# A minibinder for a FrmR family regulator

The target was a DNA-binding FrmR family transcriptional regulator from the Bacteroidota/Chlorobiota group.

Target sequence: MQLSDDKREDFRSRLSRIEGQVRGVQRMVEEDRYCGDVLNQIHSVQQALKSVERKILRNHLETCLTDAVQSGDEEARQEGYDEFMNLLKTRI

Starting binder: MSEEEAREIFEEGEKAKKRFEELAKEYKEKKGEDPRVDAVAEEFELKFEKLRNLYENGEYDEDIMEFHLSILKLFNLLLANMIAH

In silico complex, binder last:
Amino acid sequence: MQLSDDKREDFRSRLSRIEGQVRGVQRMVEEDRYCGDVLNQIHSVQQALKSVERKILRNHLETCLTDAVQSGDEEARQEGYDEFMNLLKTRI
Amino acid sequence: MSEEEAREIFEEGEKAKKRFEELAKEYKEKKGEDPRVDAVAEEFELKFEKLRNLYENGEYDEDIMEFHLSILKLFNLLLANMIAH
Repeated sequence: MQLSDDKREDFRSRLSRIEGQVRGVQRMVEEDRYCGDVLNQIHSVQQALKSVERKILRNHLETCLTDAVQSGDEEARQEGYDEFMNLLKTRI
Repeated sequence: MSEEEAREIFEEGEKAKKRFEELAKEYKEKKGEDPRVDAVAEEFELKFEKLRNLYENGEYDEDIMEFHLSILKLFNLLLANMIAH
């Protein structure tokens, strides 16, 4: 996966924040915090991961299609179309 | 996200759907029936339905709605490129 510097930093920063949230869940478990609060925090982590997954998928889909659109080689275009459709069917 | 902002996203989705229908018709006129276009159309409809359900149910999650809108636009780019080549 070839990322622009802006996209790489954005994804890295979001994942770094999620790492902090997971460490927060660890502390809550160690402190015997109320189960409902722990589960709510886990849910928040799950939603944050889903958001990052969508951003990564969108970036990859855009890249696959952009490369195919710009290709002068028919075989490369078809490979790009196939990857685009496969990701769409399996990951979305 | 406000209802107005969500409406704007959905209206862009409707424009993308109209554009997709035009491109699918153009493909058929120029290149005939193609199972690949049928597969693209099926997936386009599923993703459009998801966007429509989010809007109609008042589920104004900007991240999810914008994601689905961007997917619809990518389908149009794909089909336009298939027409060109």

Every structure and binding effect described here was predicted by computer, not measured.

## Facing the target's C-terminal region

Introduced into the starting binder, our first parent, V40->I and L74->Q produced a predicted loss in binding. On binder helix 2, position 40 touched target M85 either way. On helix 3, L74 had rested against target E62, L65 and F84, whereas glutamine kept only F84, and binder I71 slipped off target I92. A polar amide probably suited this greasy patch poorly, though the candidate did not separate the edits.

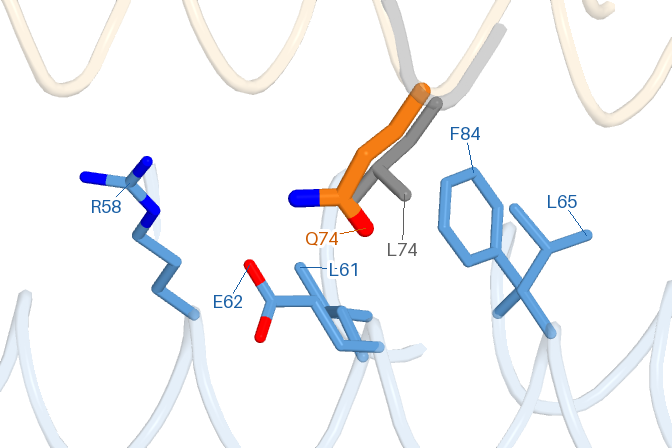
L74->Q near target E62, L65 and F84, with the old side chain gray, the new one orange and target residues blue. Dashes in these pictures mark polar contacts in a single prediction; the text goes by what most predictions agree on, which may be fewer bonds.

Candidate K47->N, assessed against the target, showed a loss in computed affinity. The lysine had stretched from helix 2 to target I92, while asparagine made no lasting contact, presumably being too short. The parent kept its lysine.

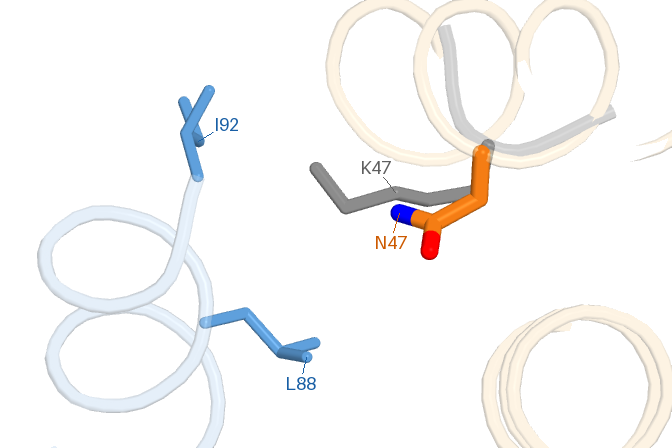
K47->N beside target L88 and I92.

Candidate F67->Y was predicted to be affinity-lowering. This helix 3 ring still lay against target R54 and R58, and binder R36 now leaned on target Q78, but both the ring and binder I71 lost target I92. Perhaps the added hydroxyl crowded a snug site. Phenylalanine stayed.

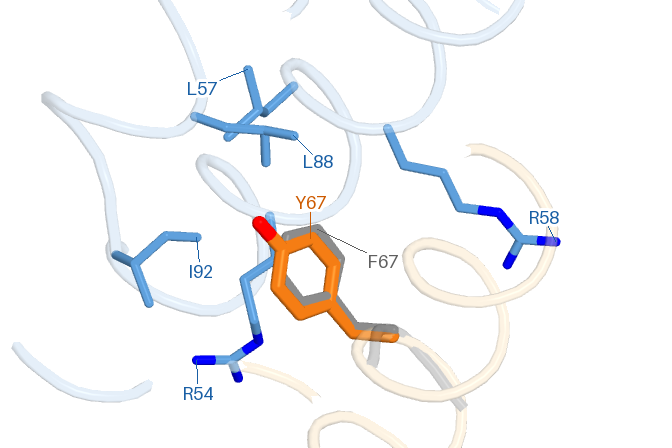
F67->Y among target R54, R58 and I92.

## Around target L65 and M85

Next came L77->T, and its effect on the binder's modelled hold was to tighten it. Both side chains met target L65 from helix 3, so the contacts did not explain the gain. This candidate became the parent.

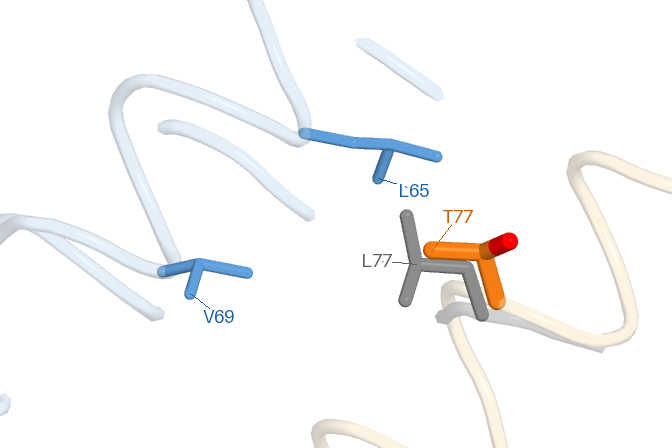
L77->T beside target L65 and V69.

Basically, V40->I with E43->Q pushed predicted binding downward. Both helix 2 positions kept their target partners, M85 for position 40, and M85 and K89 for position 43. Farther away, binder S70 gained a hydrogen bond to target R58, while binder F67 and I71 both let go of target I92. That lost packing may have been the cost, and the pair was dropped.

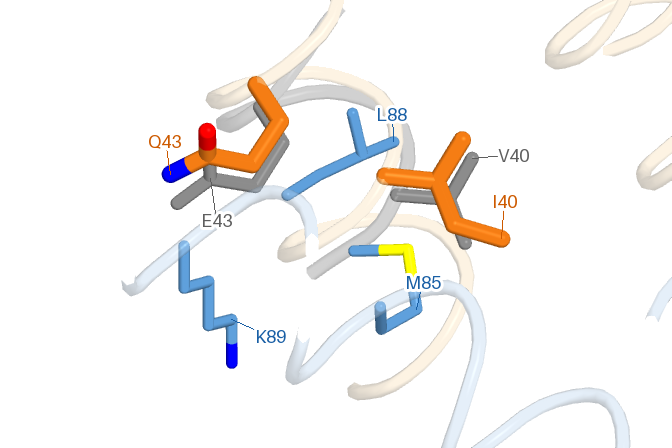
E43->Q and V40->I near target M85, L88 and K89.

Introduced into the parent, A39->E and F75->L produced a gain in computed binding. On helix 2, alanine had only grazed target M85, whereas glutamate lay along target M85 and K89 and formed a salt bridge with the lysine. On helix 3, leucine retained the phenylalanine's contacts with target F84 and L88, and nearby binder L78 picked up target M85. Either the charge pairing or a better nonpolar fit could have helped. Both edits were carried forward.

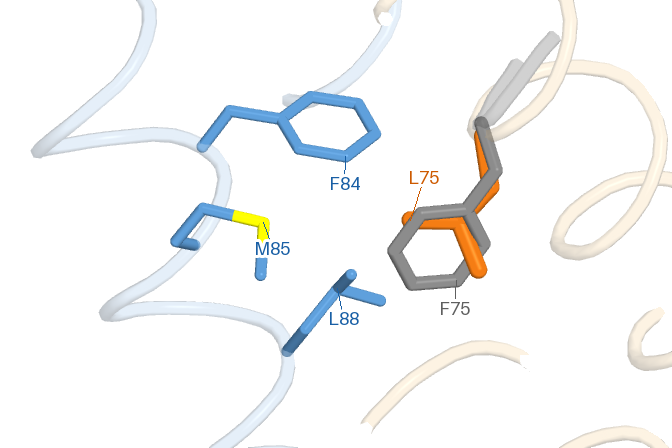
F75->L among target F84, M85 and L88.

The candidate with L74->M and N81->S, both on helix 3, showed a gain in predicted affinity. Methionine kept target E62, L65 and F84 and added L61, as a long, flexible, nonpolar chain might. Position 81 traded target V69 for packing and a hydrogen bond with target Y81. Binder I64 and F67 also gained contact with target R54 and R58, respectively. Neither edit could claim the credit alone, and both joined the parent.

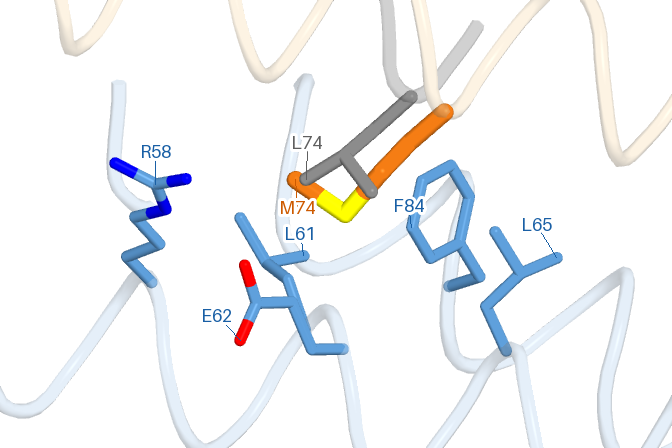
L74->M among target L61, E62, L65 and F84.

Candidate E39->Q was classed as affinity-preserving in the prediction. Glutamine gave up the salt bridge and merely brushed target M85 and K89. So the bridge seemed dispensable, hinting that F75->L had mattered in the earlier pair, although it was never tried alone. The parent kept E39.

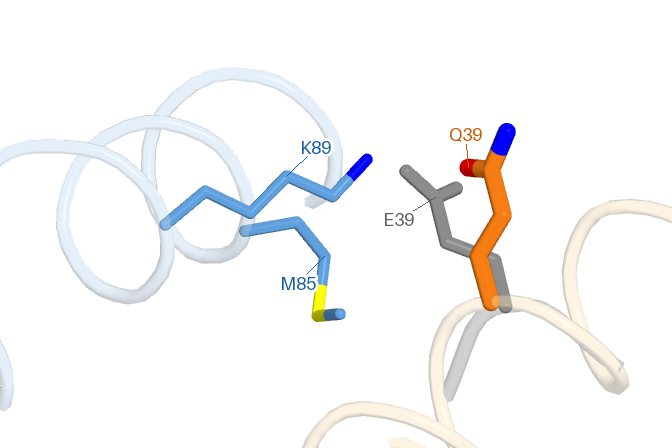
E39->Q beside target M85 and K89.

Then came K47->W with L78->Y, and the modelled hold was looser. Tryptophan kept target I92 and added L88, while tyrosine, on helix 3, preserved the leucine's contacts with target L65, Y81, F84 and M85. Binder I71, however, lost target I92. One or both bulky rings may have disturbed the neighbouring packing, and neither was kept.

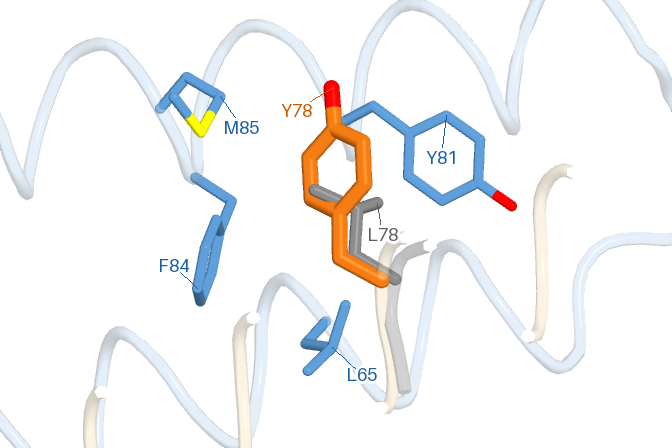
L78->Y among target L65, Y81, F84 and M85.

## The polar rim and the nonpolar core

Basically, R36->Q with D63->E left predicted binding about where it was. On helix 2, glutamine took over the arginine's hydrogen bond to target Q78. On helix 3, aspartate had formed salt bridges with target R54 and K55, while glutamate paired with and rested against R54 alone. Binder F67 lost target L57, but binder K47 reached target L88 and binder K50 hydrogen-bonded to the backbone of target I92. The essential chemistry apparently survived, and the parent was unchanged.

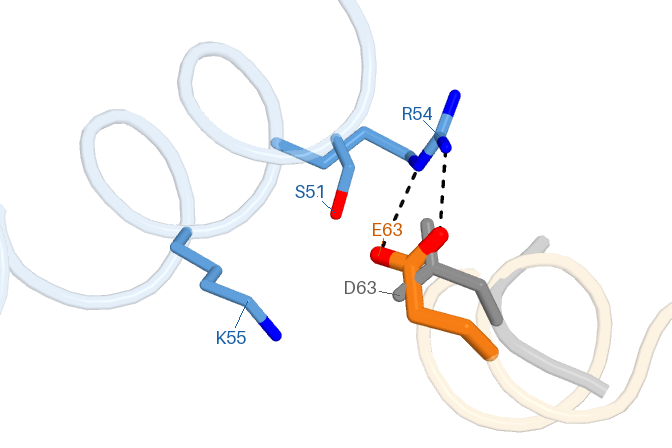
D63->E near target S51, R54 and K55.

Introduced into the parent, E39->A and E43->Q produced no net change in computed binding. Alanine lost the salt bridge to target K89 and hardly reached M85, while glutamine kept both those target residues and added L88. This again suggested that the bridge contributed little. Neither edit was adopted.

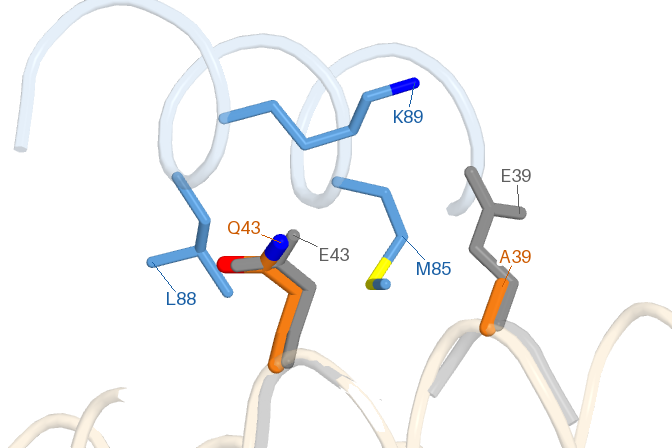
E43->Q and E39->A near target M85, L88 and K89.

The candidate with R36->S and I71->W showed a loss in predicted affinity. Serine lost the hydrogen bond to target Q78. On helix 3, tryptophan kept target I92 but exchanged L88 for L57 and L61, while binder F67 lost its own contact with target L57. Binder E43 and K47 picked up target L88, and binder H85 hydrogen-bonded to target R77. Serine's short reach or tryptophan's bulk could have outweighed those additions, and the parent stood.

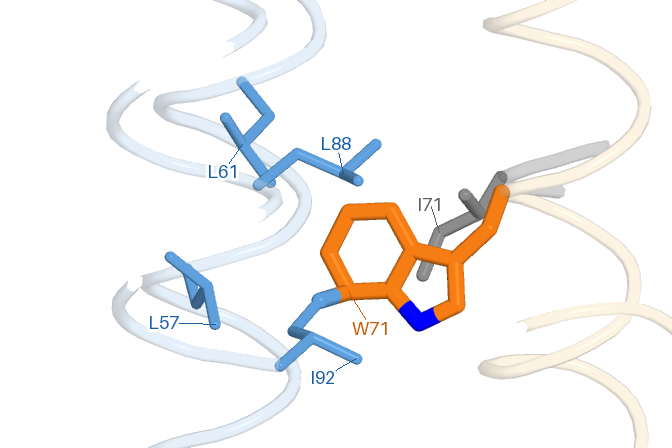
I71->W among target L57, L61, L88 and I92.

Candidate D63->L was predicted to be strongly affinity-lowering. The salt bridges to target R54 and K55 vanished, and leucine found no stable partner. The binder shifted on the target, its I64 losing target R54 and its F67 losing target R54 and L57. Since glutamate had been tolerated here, negative charge probably anchored this end of the helix. Aspartate stayed.

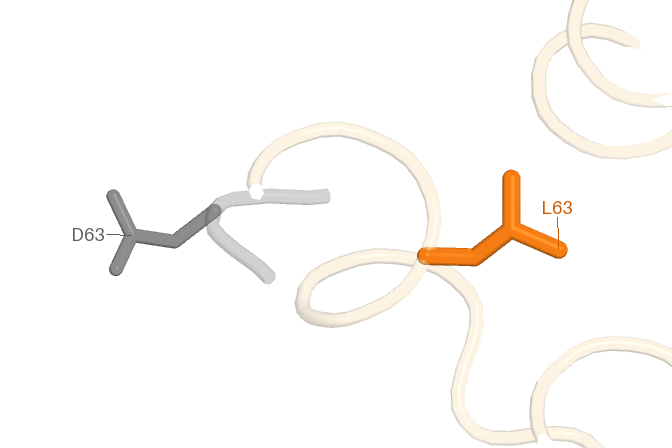
D63->L, with the old binder overlaid on the new pose and no target residue near enough to draw.

With E39->M and F67->W, the modelled hold became looser. Methionine lost the salt bridge and only skimmed target M85 and K89, while tryptophan retained target R54, L57, R58 and I92. Around them, binder I64 lost target R54, binder E43 swapped target K89 for L88, and binder H85 gained a hydrogen bond to target R77. Position 39 had been forgiving, so the larger ring was the likelier cause. Both edits were set aside.

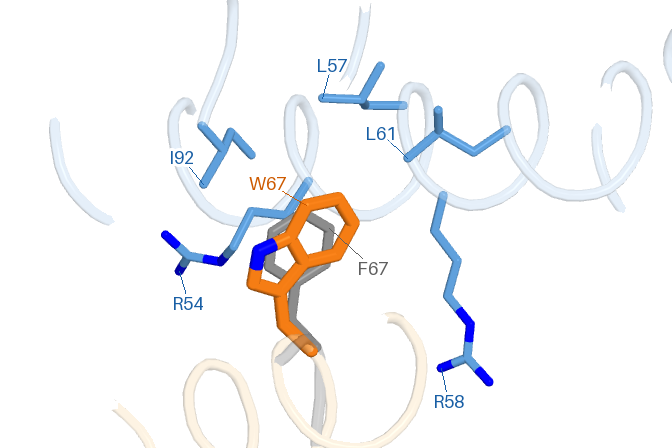
F67->W among target R54, L57, R58 and I92.

Basically, L75->K pushed predicted binding sharply downward. Lysine still touched target L88, but binder E39 and E43 came away from target M85. New contacts, from binder R36 to target M85 and a backbone hydrogen bond between binder S81 and target Y81, did not compensate. Placing a charge among nonpolar side chains was probably costly, and leucine remained.

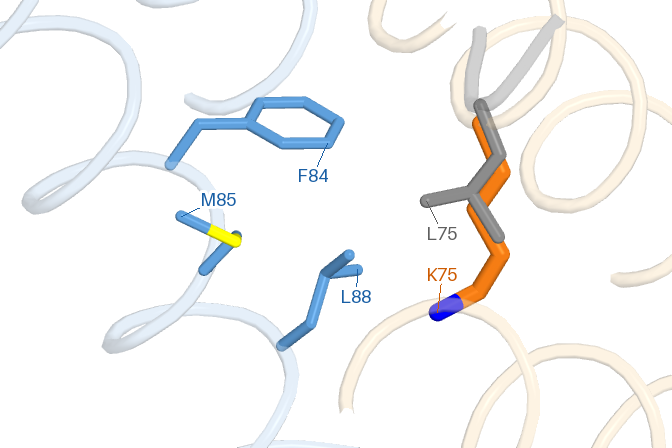
L75->K among target F84, M85 and L88.

Introduced into the parent by itself, V40->I produced essentially no change in computed binding. Isoleucine met target M85 just as valine had, and binder E43 and K47 gained target L88. This pointed toward L74->Q as the trouble in the first candidate, although the parent had changed since. The loss with V40->I and E43->Q remained unresolved, as each was tolerated in another setting. Valine was retained.

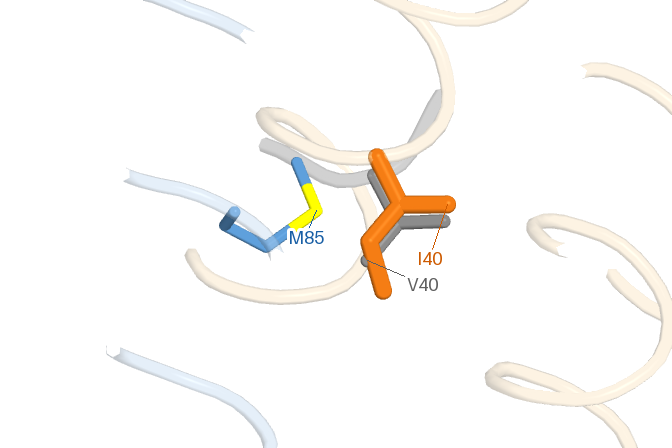
V40->I beside target M85.

## The interface as a whole

The best design carried A39->E, L74->M, F75->L, L77->T and N81->S. It was predicted to bind far better than the start, and its interface was modelled with confidence.

Final binder: MSEEEAREIFEEGEKAKKRFEELAKEYKEKKGEDPRVDEVAEEFELKFEKLRNLYENGEYDEDIMEFHLSILKMLNTLLASMIAH

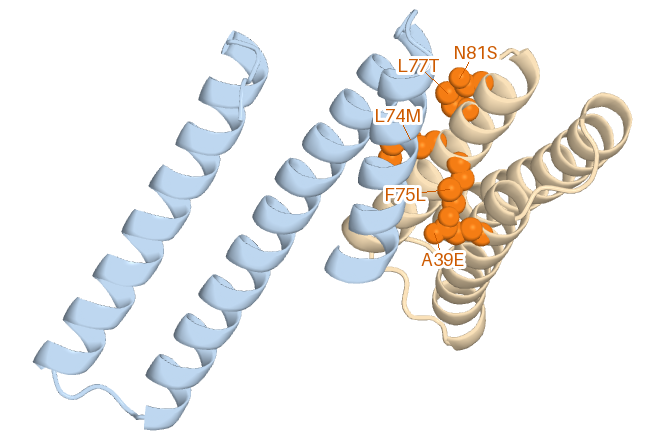
The final complex, with the target pale blue, the binder pale orange and side chains that differ from the start as orange spheres.

So what did this target want? The predictions favored a nonpolar stripe on binder helix 3, made of F67, I71, M74, L75 and L78, against target L57, L61, L65, Y81, F84, M85, L88 and I92. They preferred phenylalanine at binder position 67 and, on the evidence of paired edits, isoleucine at 71, methionine at 74 and leucine at 75 and 78.

At the binder's edges, they favored an acid at 63 facing target R54 and K55, and a long lysine at 47 reaching target I92. Small hydroxyl-bearing side chains suited 77 and possibly 81. Binder position 39 was permissive, 40 accepted valine or isoleucine, and 36 could reach target Q78 with arginine or glutamine.

Above all, the predictions argued against replacing the binder's acid at 63 with a nonpolar residue or putting a charge at 75. They also disfavored candidates with larger rings or a polar amide in the stripe, and weaker predicted binding repeatedly went with lost packing against target I92.